Substitutions in a nanobody against a Cronobacter glycosyltransferase

Target, a Cronobacter glycosyltransferase (possibly one domain of it): MALALSQSDAVITHGGLNTVMDAIASATPLLVVPLAFDQPGVAARVEHCGIGQRISRFAGRRTFARKLKTLLGDDRCRARLVAMQRALA

Starting nanobody, numbered sequentially rather than by an antibody scheme: QVQLQESGGGLVQAGGSLRLSCAASGNISNADFLGWYRQAPGKERELVAGIILIGLLLYADSVKGRFTISRDNAKNTVYLQMNSLKPEDTAVYYCAVLAPNPGSPGEPRLYWGQGTQVTVSS

Co-folded model of the target and the binder:
């Protein structure tokens, strides 16, 4: 189940494909908390492509906050998302 | 810099099939996005089919079930199999790849082929 988009700053999700595609369409970086099904593979692809980061479901609050802060400050991630957004439009 | 060359276009009767090929000068196996677009006379260029995130397939609603995008990483080639062709599929078809920009490595660039004409007669 995907977490709701908060402010178009970042998407926190388990890695459902529809939510990932919505994030790309809005050029919004992803923080993926994979649980089951195809989610680990999607999470790996998101991280490899440089449009988000994975986080373990067992990670604590401090790790989550640190990764989110890093993600929100990552200009290269945003540039890649904008490029993908434009290719899909 | 990636260079792309489309081939396989031509004239075909409605209901027929064509297979388009797009040969790339560079390695496309890790491209963030690979796609086929088309532009009919007087219309805007539109995405027809794509491969994103190294494996997720996308199709325009107008071609779902009739067109299949694929790639052969060993040959550095992207394909578009077009079945059950209709006159409204008539267009110039372009291959595109999202790849690193050498001048701005953190800002990928969309590279385009020159296009191949597909004409579907009734």
């Amino acid at each position: 189940m995907a977490l709701a988009l908060s402010q178009s700053d970042a998407v926190i999700t388990h890695g459902g494909l529809n939510t990932v595609m919505d994030a790309i369409a809005s050029a919004t970086p992803l923080l993926v908390v994979p649980l089951a099904f195809d989610q680990p593979g999607v999470a790996a692809r998101v991280e490899h492509c440089g449009i988000g980061q994975r986080i373990s479901r067992f990670a604590g609050r401090r790790t989550f906050a640190r990764k989110l802060k890093t993600l929100l400050g990552d200009d290269r991630c945003r540039a890649r998302l904008v490029a993908m957004q434009r290719a899909l439009a | 810099q990636v260079q792309l060359q489309e081939s396989g276009g031509g004239l075909v009767q409605a209901g027929g099939s064509l297979r388009l090929s797009c040969a790339a000068s560079g390695n496309i196996s890790n491209a963030d996005f690979l796609g086929w677009y088309r532009q009919a006379p007087g219309k805007e260029r539109e995405l027809v089919a794509g491969i994103i995130l190294i494996g997720l397939l996308l199709y325009a609603d107008s071609v779902k079930g009739r067109f299949t995008i694929s790639r052969d990483n060993a040959k550095n080639t992207v394909y578009l199999q077009m079945n059950s062709l209709k006159p409204e599929d008539t267009a110039v078809y372009y291959c595109a790849v999202l790849a690193p920009n050498p001048g701005s490595p953190g800002e990928p660039r969309l590279y385009w082929g020159q296009g191949t004409q597909v004409t579907v007669s009734s």

All structures and effects on binding come from computational prediction, and none has been measured.

The predicted effect of Leu56Ile, in the binder's CDR2, is favorable relative to the starting design. Both side chains lie against target Leu17, so the contacts do not explain the gain, though isoleucine's branching may fit this nonpolar spot better. The variant becomes the template, the design on which further substitutions are made.

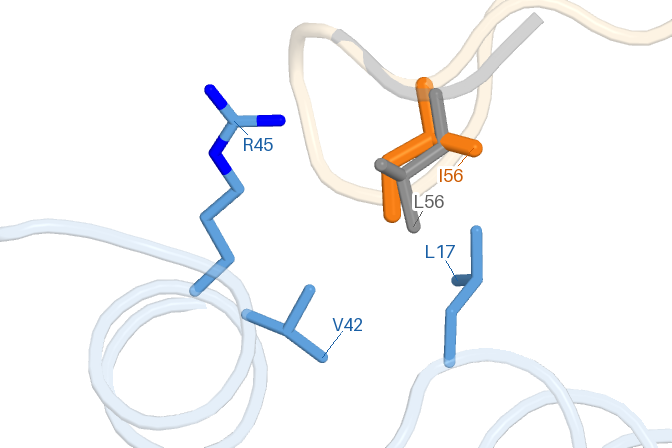
Leu56Ile with target Leu17, Val42 and Arg45, showing the old side chain in gray, the new one in orange and target residues in blue. These views use one predicted model apiece and draw its polar contacts as dashes; only those that persist from model to model count as bonds in the text.

The binder bearing Phe33Tyr and Leu58Pro is predicted to fall far short of the template. In the template, Phe33 of CDR1 covers target Ala87 and Leu88, and Leu58 of CDR2 meets target Met21. The variant cannot be placed reliably on the target. A buried hydroxyl or a proline-distorted backbone could each be responsible.

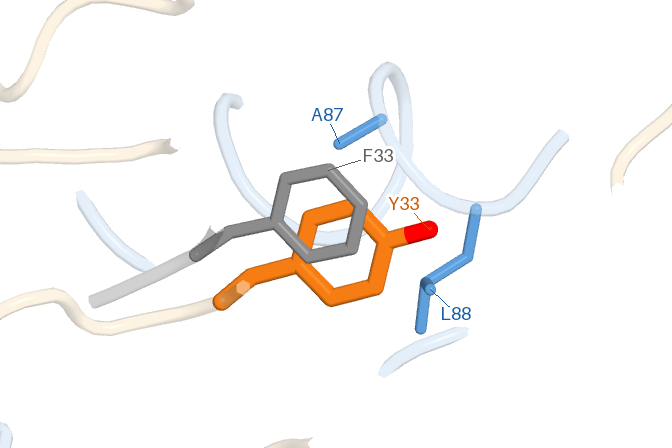
Phe33Tyr with target Ala87 and Leu88.

The variant with Ile52Phe and Leu110Gly looks, as modelled, like a much worse binder than the template. Ile52 of CDR2 sits among target Met21, Ile24 and Leu88, while Leu110 of CDR3 touches target Ala87. No dependable complex emerges after the change. The ring may crowd its site, and glycine offers no side chain for packing.

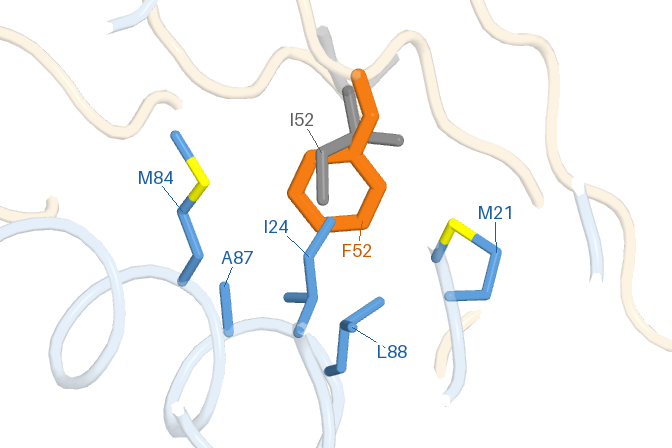
Ile52Phe with target Met21, Ile24, Met84, Ala87 and Leu88.

Leu53Asp with Leu98Gly greatly weakens predicted affinity. Leu53 of CDR2 rests against target Ile24, Arg45 and Cys49, and Leu98 of CDR3 against target Ala83 and Met84. The variant's position is uncertain, plausibly because it brings a charge to a largely nonpolar surface while giving up hydrophobic bulk in both loops.

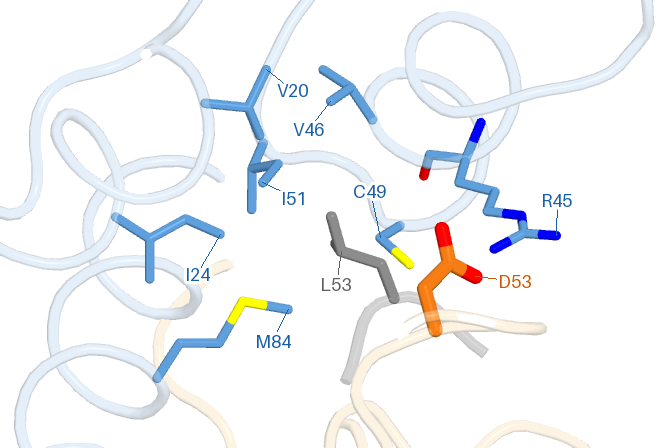
Leu53Asp, overlaid on the template's pose, with target Val20, Ile24, Arg45, Val46, Cys49, Ile51 and Met84.

Leu53Glu with Gly55Ile leads to a large predicted affinity loss. The leucine that meets target Ile24, Arg45 and Cys49 is replaced, along with a glycine that only grazes target Arg45, and no convincing binding mode remains. That arginine might seem a partner for glutamate, but burying the acid, or crowding the CDR2 turn with isoleucine, may outweigh any attraction.

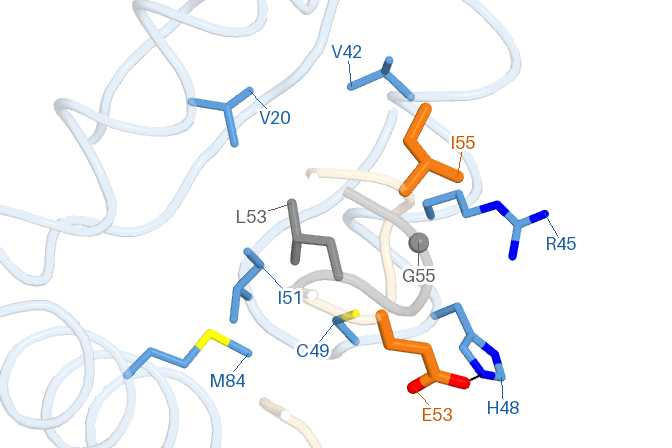
Leu53Glu and Gly55Ile with target Val20, Val42, Arg45, His48, Cys49, Ile51 and Met84.

For the Leu53Val variant, the computed strength of binding shrinks sharply. Valine keeps target Cys49 but no longer reaches target Ile24 or Arg45. Binder Ile52, Ile54 and Leu110 also lose target Ile24, His48 and Ala87, respectively. New contacts, including a salt bridge from binder Asp32 to target Arg80, do not compensate. This template seems to need leucine's reach.

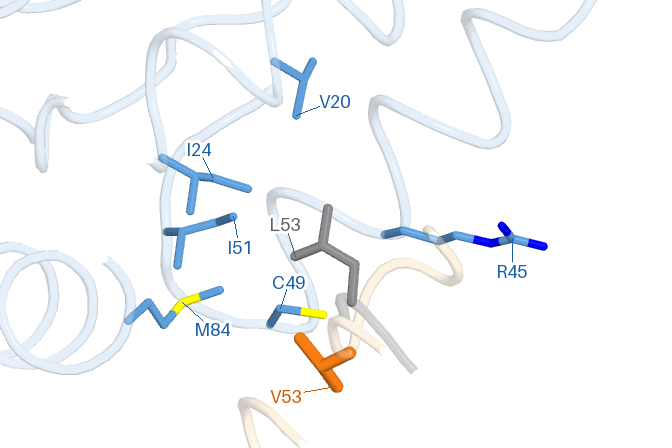
Leu53Val with target Val20, Ile24, Arg45, Cys49, Ile51 and Met84.

The predicted effect of Gly55Tyr with Leu58Asp is strongly unfavorable. Tyrosine lies against target Leu17 and Arg45, where glycine made little contact, and aspartate takes over leucine's place on target Met21. Meanwhile binder Ile52 loses target Ile24, and binder Leu53 trades target Arg45 for Ile51. A charge against methionine may be costly, or the ring may displace the loop.

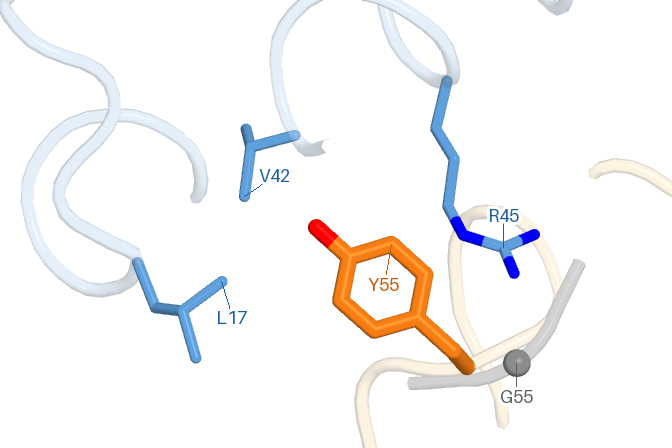
Gly55Tyr with target Leu17, Val42 and Arg45.

The binder bearing Asp32Ala and Ile52Val is predicted to outperform the template. In CDR1, alanine keeps aspartate's contact with target Met84 and adds target Cys49. Valine retains target Met21 but gives up target Ile24 and Leu88. Binder Leu53 shifts from target Arg45 toward Ile51, and binder Ile56 gains target Met21. Removing a charge from nonpolar surroundings may help, although neither substitution is tested alone. Both enter the template.

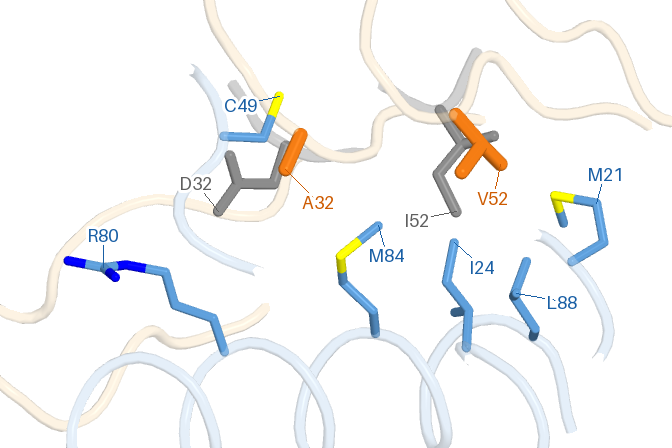
Ile52Val and Asp32Ala with target Met21, Ile24, Cys49, Arg80, Met84 and Leu88.

The variant with Leu53Val and Pro105Arg looks neither better nor worse than the template in the prediction. Valine exchanges leucine's contacts with target Ile24, Cys49, Ile51 and Met84 for target Arg45 and Val46. In CDR3, where proline only brushes target Arg76, the new arginine makes a backbone hydrogen bond to it. The substitutions may offset each other or both matter little, and the template is unchanged.

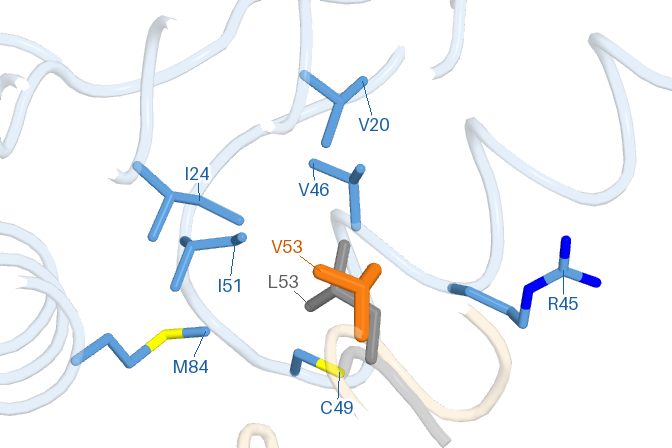
Leu53Val with target Val20, Ile24, Arg45, Val46, Cys49, Ile51 and Met84.

Leu98Phe severely weakens predicted affinity. Leucine fits against target Ala83 and Met84, whereas the phenylalanine variant finds no reliable placement. Both residues are hydrophobic, so the likely problem is shape: a broad, rigid ring may not fit against this target helix.

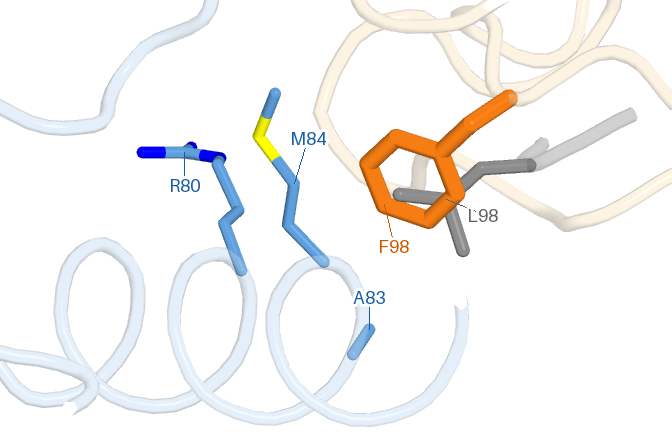
Leu98Phe with target Arg80, Ala83 and Met84.

Leu58Gln with Pro105Arg leads to a predicted affinity gain. Glutamine preserves leucine's packing against target Met21, and arginine again turns a glancing contact with target Arg76 into a backbone hydrogen bond. Binder Val52 picks up target Leu88, and binder Pro108 picks up target Ala83. Glutamine may cover the methionine while leaving its neutral amide in water, but the credit cannot be divided between the substitutions. Both enter the template.

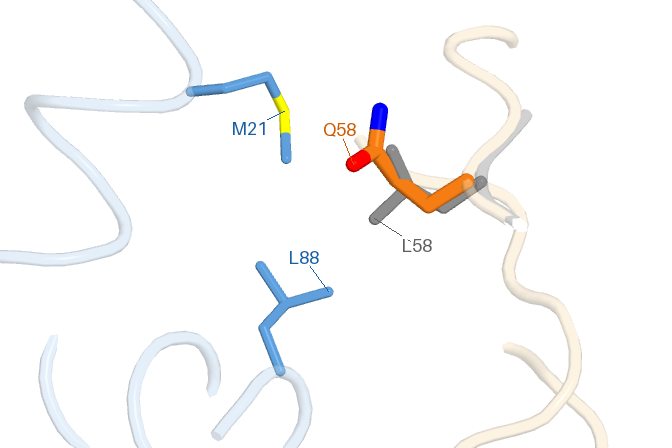
Leu58Gln with target Met21 and Leu88.

For Leu53Val on this template, the computed strength of binding stays about the same. Valine keeps a backbone hydrogen bond to target Arg45 and leans on target Arg45 and Val46 instead of Ile24, Cys49, Ile51 and Met84. The same substitution was very costly when first tried, so the intervening changes apparently allow this alternative packing. The template keeps leucine.

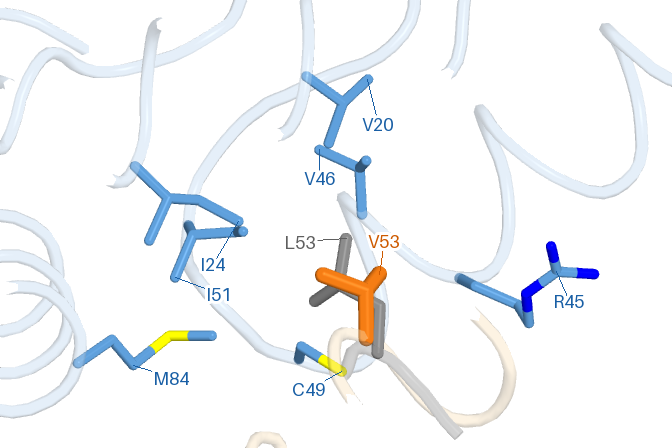
Leu53Val with target Val20, Ile24, Arg45, Val46, Cys49, Ile51 and Met84.

The binder bearing Leu53Ser and Leu110Met is predicted to trail the template by a wide margin. Of Leu53's partners, serine retains only target Cys49, while methionine touches target Ala87 as Leu110 does. Binder Asn30 loses target His48, and binder Ala32 and Ile54 lose target Cys49. These losses suggest that serine is too small and polar, though methionine may contribute.

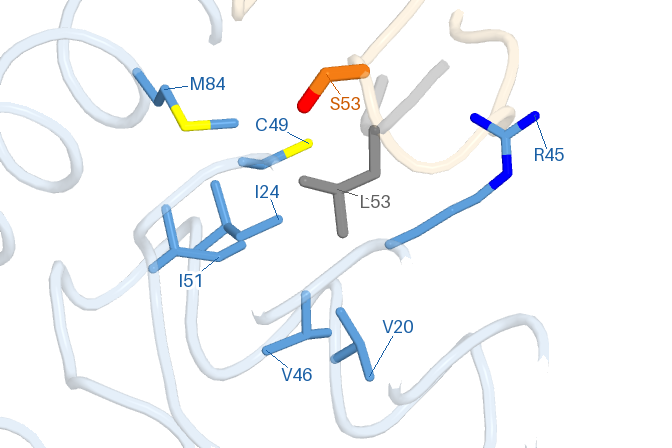
Leu53Ser with target Val20, Ile24, Arg45, Val46, Cys49, Ile51 and Met84.

The variant with Phe33Gln and Arg105Glu looks, as modelled, like a far poorer binder than the template. It has no trustworthy bound arrangement. Glutamine removes the ring that covers target Ala87 and Leu88, and glutamate reverses the charge of the residue hydrogen-bonded to target Arg76. An acid near arginine need not be harmful, which makes the lost ring the likelier cause, but neither change is isolated.

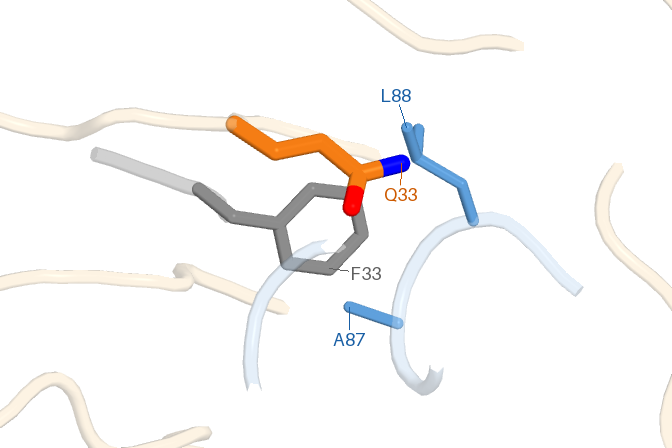
Phe33Gln with target Ala87 and Leu88.

Ile56Pro with Pro108Leu greatly lowers expected affinity. At binder position 56, proline keeps target Met21 but loses target Leu17. At 108, leucine touches only target Arg80, where proline spans target Ala79, Arg80 and Ala83. Binder Leu53 and Ile54 also lose packing, and binder Arg105 comes close to the like charge of target Arg76. Adding one proline and removing another may reshape both loops.

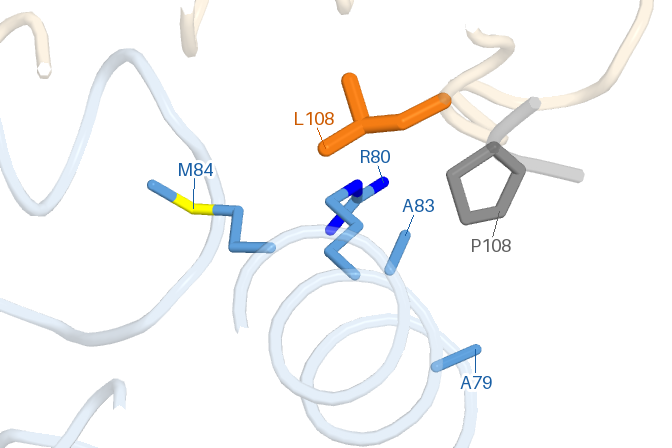
Pro108Leu with target Ala79, Arg80, Ala83 and Met84.

For the variant with Leu53Phe and Ile56Leu, the predicted strength of binding falls steeply. Phenylalanine meets target Arg45, Val46, Cys49 and Ile51, but loses target Ile24, Met84 and the backbone hydrogen bond to Arg45. Leucine at 56 keeps target Met21 and loses target Leu17, while binder Ala32 and Ile54 come off target Cys49. The ring may wedge its neighbors away, and undoing the earlier Leu56Ile may add to the cost.

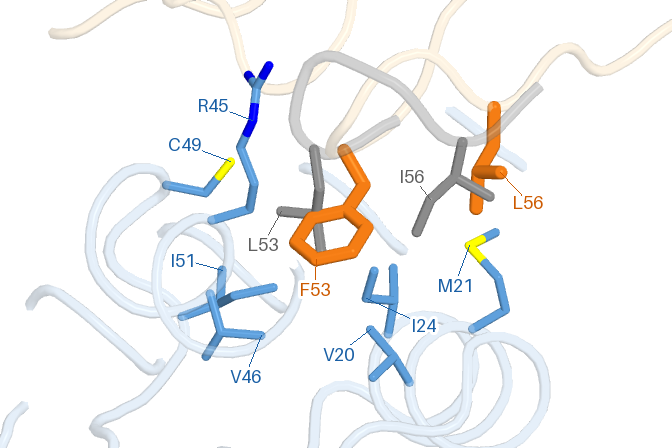
Leu53Phe and Ile56Leu with target Val20, Met21, Ile24, Arg45, Val46, Cys49 and Ile51.

The best design carries Asp32Ala, Ile52Val, Leu56Ile, Leu58Gln and Pro105Arg. Its interface is modelled with confidence, and it is predicted to bind far better than the starting nanobody.

Final sequence: QVQLQESGGGLVQAGGSLRLSCAASGNISNAAFLGWYRQAPGKERELVAGIVLIGILQYADSVKGRFTISRDNAKNTVYLQMNSLKPEDTAVYYCAVLAPNPGSRGEPRLYWGQGTQVTVSS

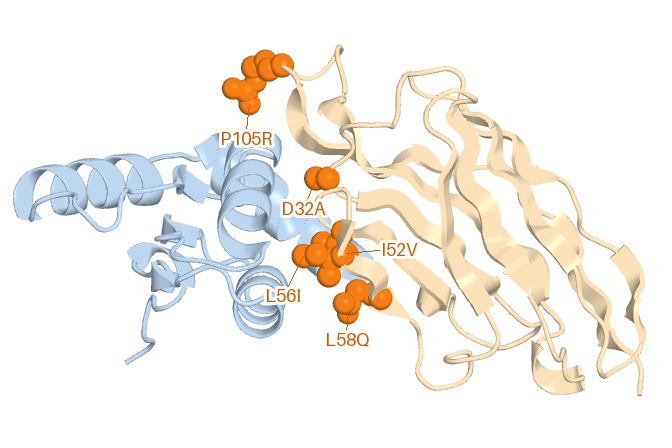
The final complex, with the target in pale blue, the binder in pale orange and side chains that differ from the start as orange spheres.

The predictions favor a binder that covers this mostly helical, nonpolar surface with closely fitting, largely aliphatic side chains. In CDR2, that means Val52 and Ile56 around target Met21, Leu17 and Leu88, Ile54 on target Arg45 and Cys49, and Leu53 reaching target Ile24, Cys49, Ile51 and Met84. Valine matches leucine at 53 only in the later templates. Binder Phe33, Leu98, Pro108 and Leu110 line the target from Ala79 to Leu88, supported by framework Leu47 and a hydrogen bond from framework Tyr37 to the backbone of target Ala87. Small, uncharged Ala32, neutral Gln58 and Arg105 with its backbone hydrogen bond are also favored on the binder, although each, like Val52, arrives as half of a pair.

The predictions disfavor phenylalanine at binder position 98. With less certainty, because the substitutions are paired, they also argue against rings at 52 or 53, acids at 53 or 58, serine at 53, bulk at 55, more polar residues at 33, glycine at 98 or 110, proline at 56 or 58, and loss of the proline at 108.